# Exploring a minibinder's interface with a histidine kinase

The target is a histidine kinase from Alphaproteobacteria.

Target sequence: MLAGQLMDLRSMLHRQGVIFAYSGYVTEPVLSGVGEALKQKLTIDDADTKTLRSVFAVFVEQMQNIIRYSAEKARQEMPPADEQGALMEMRYGILTIGREGNDYVVCAGNLVRKDDAGRLAERLEKVRNMSKDDLKILYKEQLRADPEQGSKGAGLGLTEIARRASKPIEYDFADVDGDHVFFALRATI

Starting minibinder: MTENEKLYEKMLQAQKEINEILRKKGYKKPPPLIFVPDSEDPEKQKKEIKIFLKALEDIKKVFS

Here is the predicted structure of the unmutated complex.
């Protein structure tokens, strides 16, 4: 049973070209640990330095989008007695990295509220239609307009993902329930 | 069982341990963790599984 289920999962992922996947709660320390594994995996695959940097940069931005904006949150229901008043909030998402011909494909997905989906789609359409030169200018403008690290919106992260992608970024939303959709973002590098 | 199959079973066991840690801390929905070794070459596959084992041990420390 367990072995058969894992074989079926592995076959599905292999058929889609997936070589690296993480599904679960994401925190900054988890991002760091998963990131070290990704760097080593890409080294085994003989990825050149420029490709490794671009894949890793997009991976970081996608994981940080999950950390900051996933509507799927969990807190400890029974906090440990030795952690006075500590409530750990973690956000849930999925990230995959795969191969499509000679390209790497970085996909991430997380739950978003329907109230937020329209504004997210507007930001995505803006950056997906921009040239690389215009994306560089937009990135600098976003840094100046909000000198606080990582503005509250997804603007800097989406601009960086779009700038590093070799093709226009792809995204969609799948209905989940009355208040939520599942957001997916795909970057080809 | 080959050496790589034994290493893969260690990876699956580490994932179970992480999920149990999260369950004991009261998280309602412990997530599955997935790392995908994809190499057909047994020596590359061994390196991949060891990399993923280390990542799982690091993640286990984060959640402990």
């Amino acid at each position: 049973m367990l072995a058969g289920q894992l074989m079926d999962l592995r076959s599905m992922l292999h058929r889609q070209g997936v070589i690296f996947a993480y599904s679960g709660y994401v925190t900054e320390p988890v991002l760091s640990g998963v990131g070290e594994a990704l760097k080593q995996k890409l080294t085994i695959d003989d990825a050149d330095t420029k490709t490794l940097r671009s894949v890793f940069a997009v991976f970081v931005e996608q994981m940080q989008n999950i950390i900051r904006y996933s509507a799927e949150k969990a807190r400890q229901e029974m906090p440990p007695a030795d952690e006075q008043g500590a409530l750990m909030e973690m956000r849930y998402g999925i990230l995959t990295i795969g191969r499509e011909g000679n390209d790497y494909v970085v996909c991430a997905g997380n739950l978003v509220r329907k109230d937020d989906a329209g504004r997210l789609a507007e930001r995505l359409e803006k950056v997906r239609n921009m040239s690389k030169d215009d994306l560089k200018i937009l990135y600098k403008e976003q840094l100046r307009a909000d000198p606080e690290q990582g503005s509250k919106g997804a603007g800097l992260g989406l601009t960086e993902i779009a700038r590093r992608a070799s093709k226009p970024i792809e995204y969609d939303f799948a209905d989940v329930d009355g208040d939520h959709v599942f957001f997916a973002l795909r970057a080809t590098i | 069982m080959t050496e790589n199959e034994k290493l893969y079973e260690k990876m699956l066991q580490a994932q179970k341990e992480i999920n149990e840690i999260l369950r004991k801390k009261g998280y309602k929905k412990p997530p599955p963790l997935i790392f995908v070794p994809d190499s057909e070459d047994p020596e590359k596959q061994k390196k991949e599984i060891k990399i993923f084992l280390k990542a799982l041990e690091d993640i286990k420390k984060v959640f402990s």

Every structure and binding outcome here is a computer prediction rather than a measurement.

## The binder's strand and flanking helices

Q: What happens with K28R/P31F/I34K? In the binder's loop, K28 forms a salt bridge with target E77, and P31 rests against target G24, Y25 and Y92. On the binder's strand, I34 touches target L9 and A21.

A: The variant is predicted to be deleterious, so the starting sequence remains the working design. No reliable binding arrangement emerges. Placing a charged lysine against a hydrophobic patch is a plausible cause, although the substitutions are not tested separately.

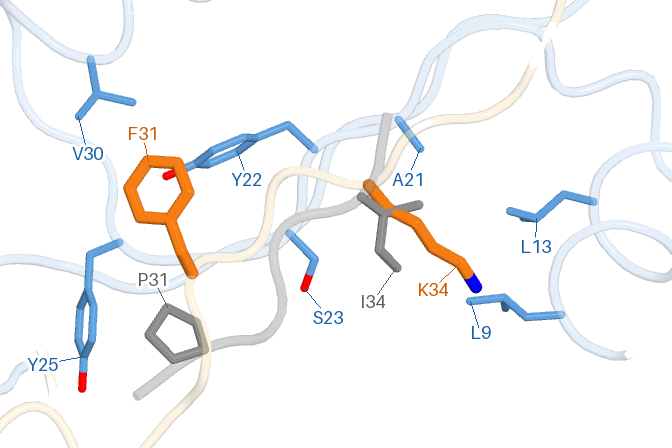
P31F and I34K overlaid on the earlier pose near target L9, A21 and Y25, with old side chains gray, new ones orange and target residues blue. The close-ups each come from a single predicted structure, whose polar contacts are dashed; a bond that most other predictions lack is treated as absent in the text.

Q: What about I51Q, in the binder's second helix, where isoleucine lies against target A37, Q40 and I44?

A: Predicted affinity decreases, and I51 stays. The variant cannot be placed on the target with confidence. Polar glutamine probably makes a poor partner for the nonpolar side chains on this target helix.

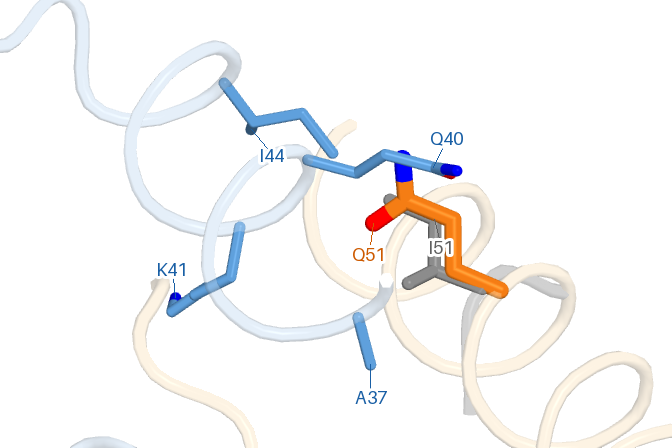
I51Q overlaid on the earlier pose beside target A37, Q40, K41 and I44.

Q: How does Y8E/K16I/P32Y fare? In the binder's first helix, Y8 grazes target L6 and K16 has no lasting contact. On the strand, P32 only brushes target S23, G24 and Y92.

A: It is predicted to be strongly beneficial and becomes the working design. The binder shifts, with Y32 touching target L9 and forming a backbone hydrogen bond with target S23. I16 meets target A3, while E8 has no steady partner. Proline lacks a backbone NH, so replacing it may let the two strands pair more fully, though the other substitutions could share the credit.

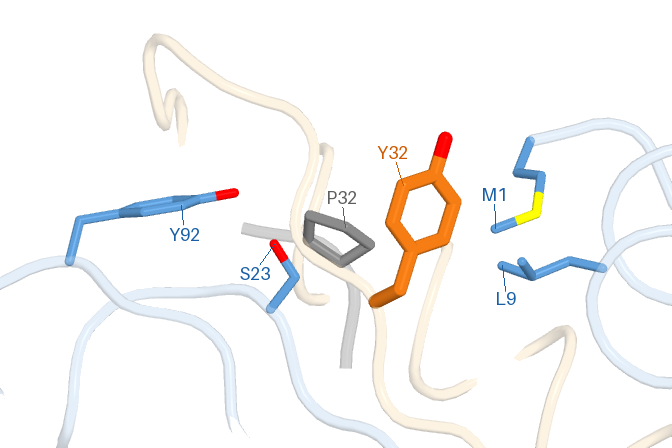
P32Y with target M1, L9, S23 and Y92.

Q: What does E9Q do, at a first-helix position with no persistent target contact?

A: It is predicted to be harmful and is dropped. The glutamine finds no steady partner either, so the contacts do not explain the result.

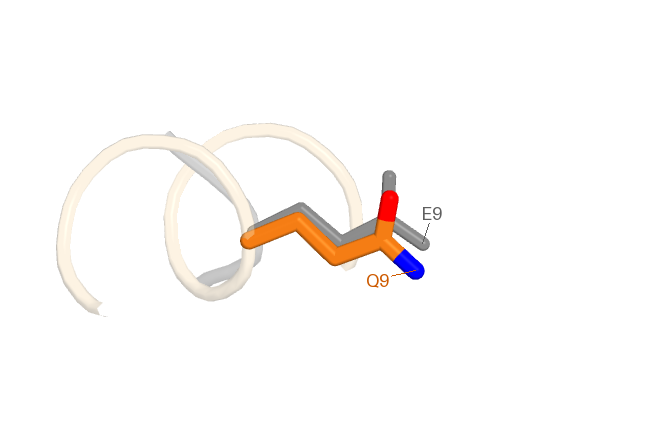
E9Q, with no target residue near enough to be drawn.

Q: What follows from K29G/F35I/V36I? Binder K29 forms a salt bridge with target E72 and touches target Y92, and F35 sits against target F20 and A37. V36 contacts target R10, L13, H14 and I19, sharing a backbone hydrogen bond with the last.

A: Predicted affinity decreases, leaving the working design unchanged. G29 loses the salt bridge, and I35 keeps target F20 but not A37. I36 retains the backbone bond and most of its neighbors. The lost charge pair, a floppier loop and reduced packing at position 35 could all contribute.

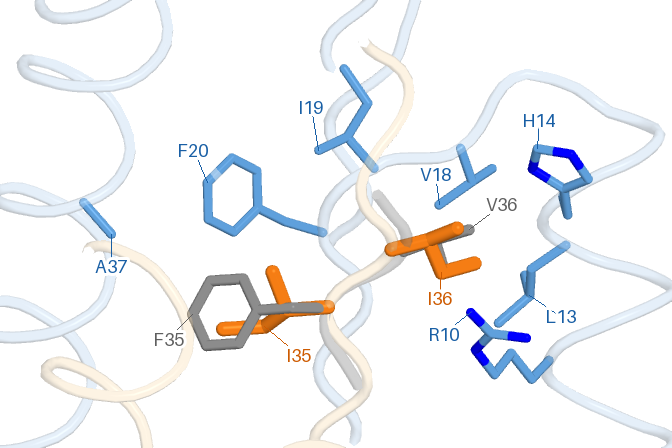
V36I and F35I among target R10, L13, H14, I19, F20 and A37.

Q: How does L33Y/I34W/F63M compare? Binder L33 touches target F20 and Y22, and F63 meets target V30. I34 now nestles among target L6, L9, R10 and L13, with its backbone bonded to target A21.

A: The combination is predicted to be highly deleterious and is discarded. It yields no dependable pose to inspect. Larger rings at positions 33 and 34 may crowd the strand away from its partner, but a cost from F63M cannot be excluded.

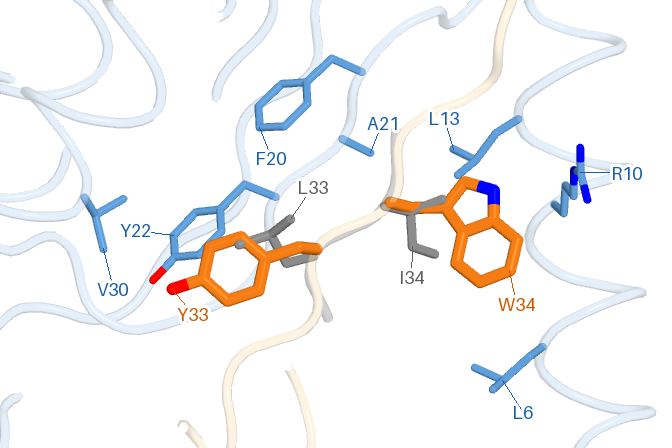
I34W and L33Y near target L6, R10, L13, F20, A21 and Y22.

## The helical contacts

Q: What is the effect of K47P/F52Y/A55M, all in the binder's second helix? K47 leans on target I44, F52 contacts target K41, and A55 lightly touches target G33 and A37.

A: Predicted affinity decreases sharply, and none of these is kept. The bound position becomes uncertain. Proline could disrupt the helix, while the added bulk at positions 52 and 55 may not fit against the target.

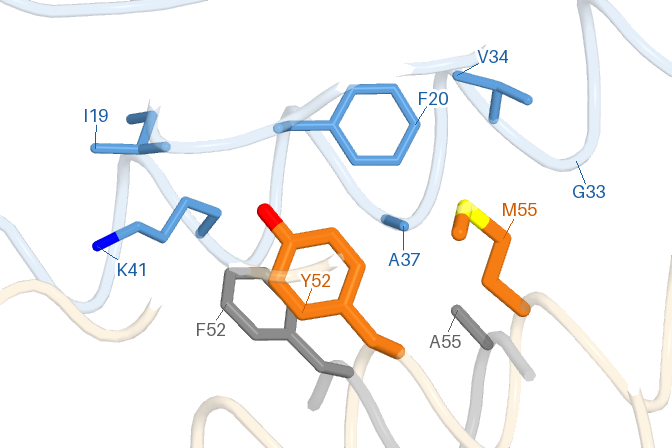
A55M and F52Y beside target F20, G33, A37 and K41.

Q: And Q15I, in the first helix, where glutamine makes only glancing contact with target L6 and R10?

A: It is predicted to be very harmful, so Q15 stays. The isoleucine just skims target L6, and binder V36 loses its contact with target L13. A polar side chain may suit the neighborhood of target R10 better, but these small changes hardly explain so large an effect.

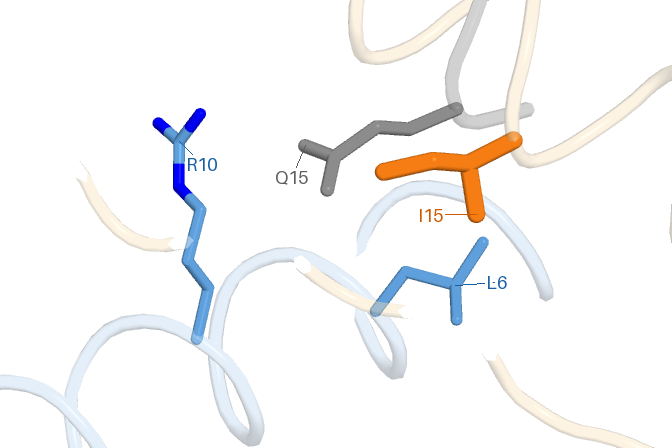
Q15I next to target L6 and R10.

Q: What comes of I59L, where the binder's second helix rests on target G33?

A: Predicted affinity increases greatly, and L59 joins the working design. Leucine still contacts target G33. Elsewhere, binder Y32 gains packing against target S23, and binder S39 loses a hydrogen bond to target K41. Leucine favors helices more than isoleucine does and branches farther from the backbone, which may improve the fit. The contacts alone do not account for the gain.

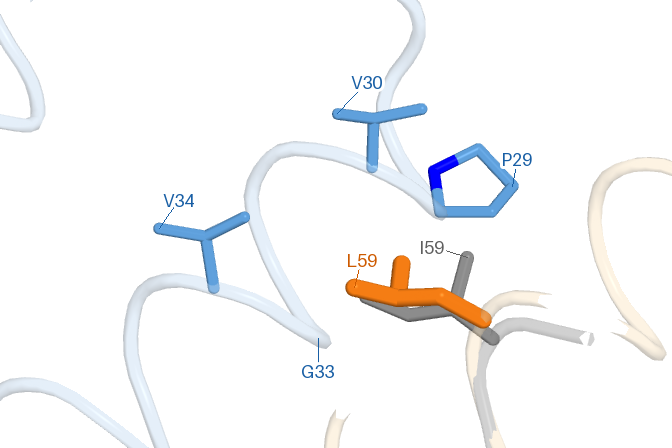
I59L with target P29, V30, G33 and V34.

## The strand, the loop and the charged patches

Q: What happens with Y32W/F35M/L59V? Binder Y32 touches target A21 and S23 and bonds to the latter's backbone. F35 contacts target F20 and A37, and L59 lies on target G33.

A: The variant is predicted to be strongly deleterious and is set aside. W32 keeps the tyrosine's contacts and adds target L9, but M35 loses target A37, and V59 only grazes target P29 and G33. Thinner packing at positions 35 and 59 may outweigh anything the larger ring offers.

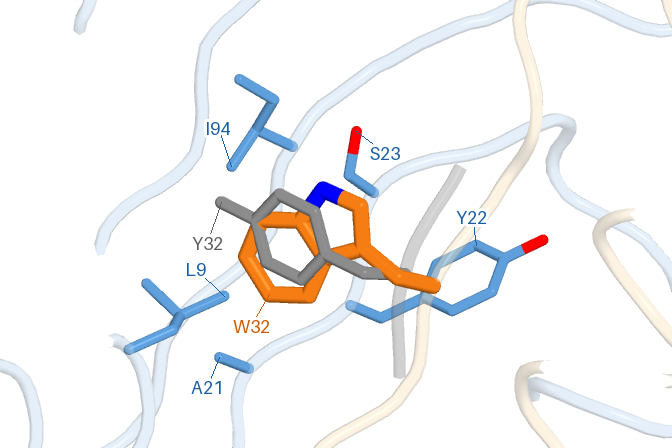
Y32W near target L9, A21, Y22 and S23.

Q: What about Y32L alone, replacing the ring that lies against target A21 and S23?

A: It is predicted to be neutral, and the working design keeps Y32. Leucine gives up that packing but preserves the backbone bond to target S23, while binder S39 and L59 gain contacts with target K41 and P29, respectively. This suggests that backbone pairing matters more here than an aromatic ring.

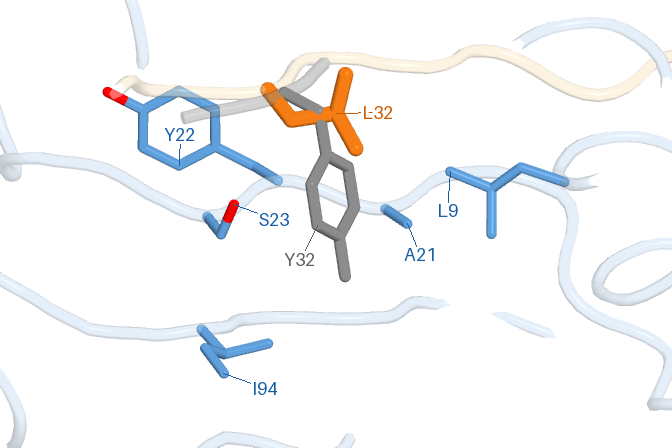
Y32L near target L9, A21, Y22 and S23.

Q: How does Y27K fare in the binder's loop, where tyrosine sits against target Y25?

A: Predicted affinity decreases, so Y27 remains. Lysine makes no lasting target contact, and binder K29 loses its packing against target E72. The broad ring probably helps seat the loop in a way that a flexible, charged side chain cannot.

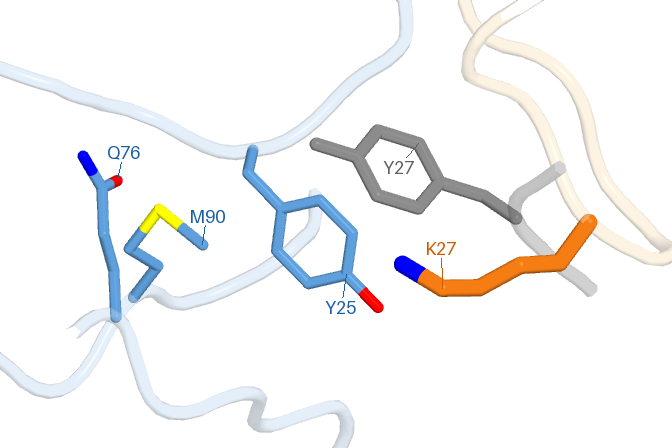
Y27K with target Y25, Q76 and M90.

Q: What does E48R do in the second helix, where glutamate lies along target K41 and forms a salt bridge with it?

A: The charge reversal is predicted to be very harmful and is not adopted. Arginine pairs with target D45 and touches target I44, but it also puts a positive charge beside target K41. Although the loop gains contacts, binder I16, I34 and K44 lose theirs with target A3, L6 and I44, respectively. Trading attraction for repulsion at target K41 likely costs more than the new salt bridge returns.

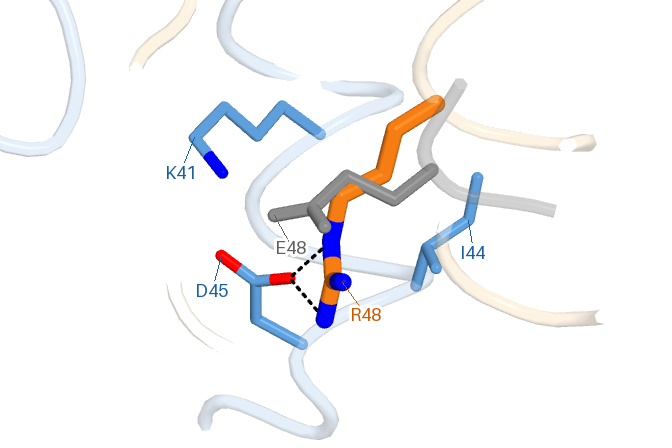
E48R beside target K41, I44 and D45.

Q: What is the effect of V36I by itself? This strand valine contacts target R10, L13, H14 and I19, and pairs with the backbone of target I19.

A: It is predicted to be harmless but brings no clear gain, so V36 stays. Isoleucine preserves those interactions and reaches target V18, while binder I34 loses target L13. The site appears to tolerate an extra methyl group, which points toward K29G or F35I as the liability in K29G/F35I/V36I.

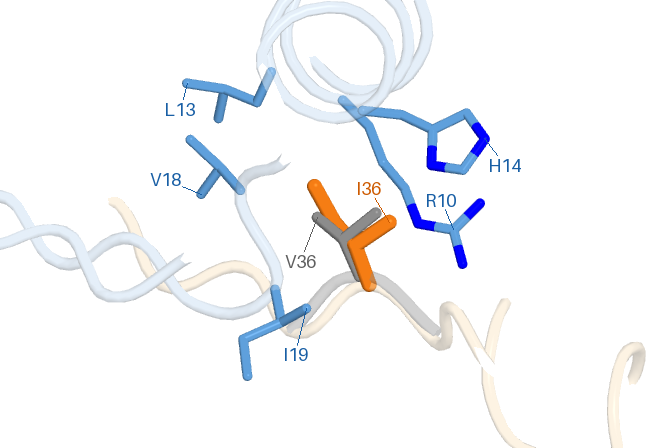
V36I among target R10, L13, H14, V18 and I19.

Q: How about P31V, just before the binder's strand, where proline now only brushes target S23 and G24?

A: It is predicted to be helpful and enters the working design. Valine settles against target Y22 and Y25. Along the loop, Y27 gains contact with target A74, K28 a salt bridge with target E77, and K29 a backbone hydrogen bond to target Y25. Some packing against target A3, M7 and S23 is lost. Removing proline's constraint may let the loop sit closer, with valine compact enough to fit. The earlier P31F was bulkier, but its own effect was never isolated.

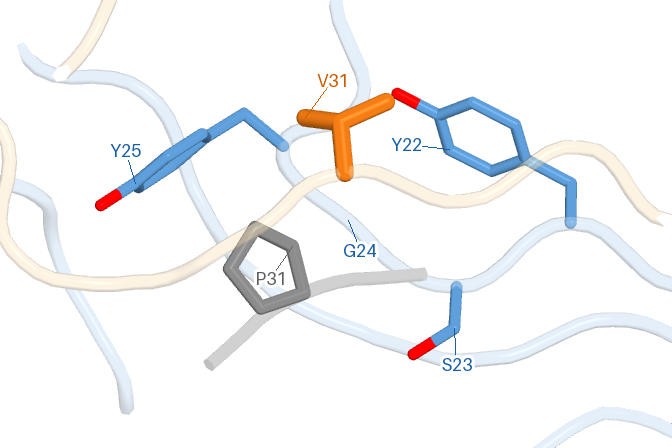
P31V with target Y22, S23, G24 and Y25.

Q: What follows from G26R/Y32M/F52Q? Binder G26 sits at the fringe of target E77, Y32 bonds to the backbone of target S23, and F52 now contacts target F20, A37 and K41.

A: Predicted affinity decreases, and the working design stands. R26 forms a salt bridge with target E77, and M32 keeps the backbone bond while touching target L9, but Q52 has no steady partner. Losing the phenylalanine's packing is the likeliest cause, though the other substitutions may contribute.

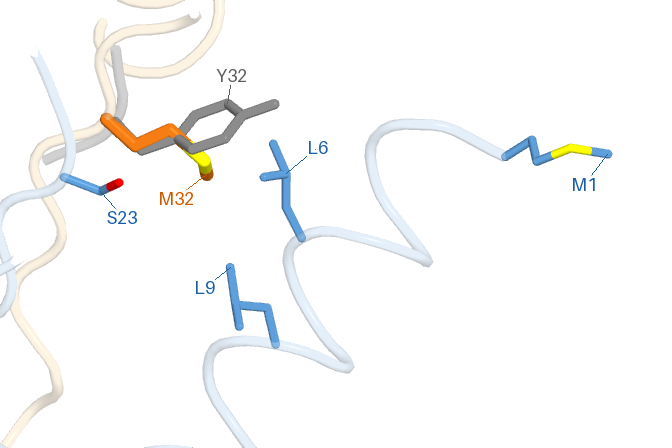
Y32M near target M1, L6, L9 and S23.

## The whole interface

The best design carries Y8E/K16I/P31V/P32Y/I59L. Its interface is modelled with confidence, and its predicted binding is far better than that of the start.

Final sequence: MTENEKLEEKMLQAQIEINEILRKKGYKKPVYLIFVPDSEDPEKQKKEIKIFLKALEDLKKVFS

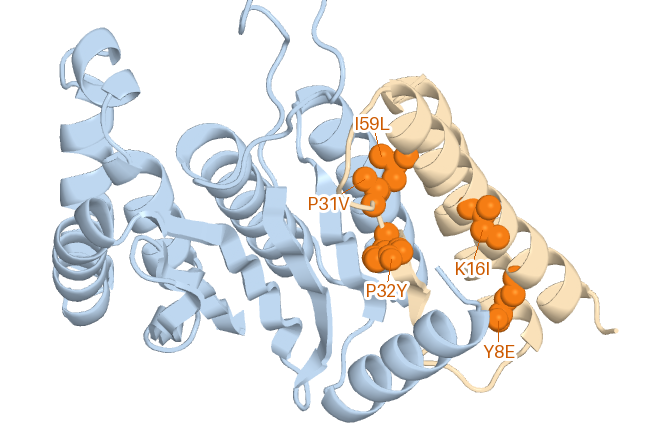
The final complex, with the target pale blue, the binder pale orange and side chains that differ from the start as orange spheres.

The predictions favor a binder strand whose backbone at positions 32, 34 and 36 pairs with target S23, A21 and I19. Position 32 accepts tyrosine or leucine, and position 36 valine or isoleucine. Between them, hydrophobic L33, I34 and F35 look worth preserving, although they were only changed alongside other residues.

In the binder's loop, the predictions favor an aromatic residue at 27 and a compact hydrophobic one at 31, both against target Y25. Lysines at 28 and 29 complement target E77 and E72. Along the second helix, the preferred pattern is an acid at 48 facing target K41, hydrophobic residues at 51 and probably 52, and leucine at 59.

The changes to avoid, by these predictions, are a positive charge at binder position 27 or 48 and a polar residue at 51. Charge or extra bulk at 34 and proline within the second helix are also suspect. Binder E9 and Q15 are best retained too, since the substitutions tried there lower predicted affinity even though these residues make little or no contact with the target.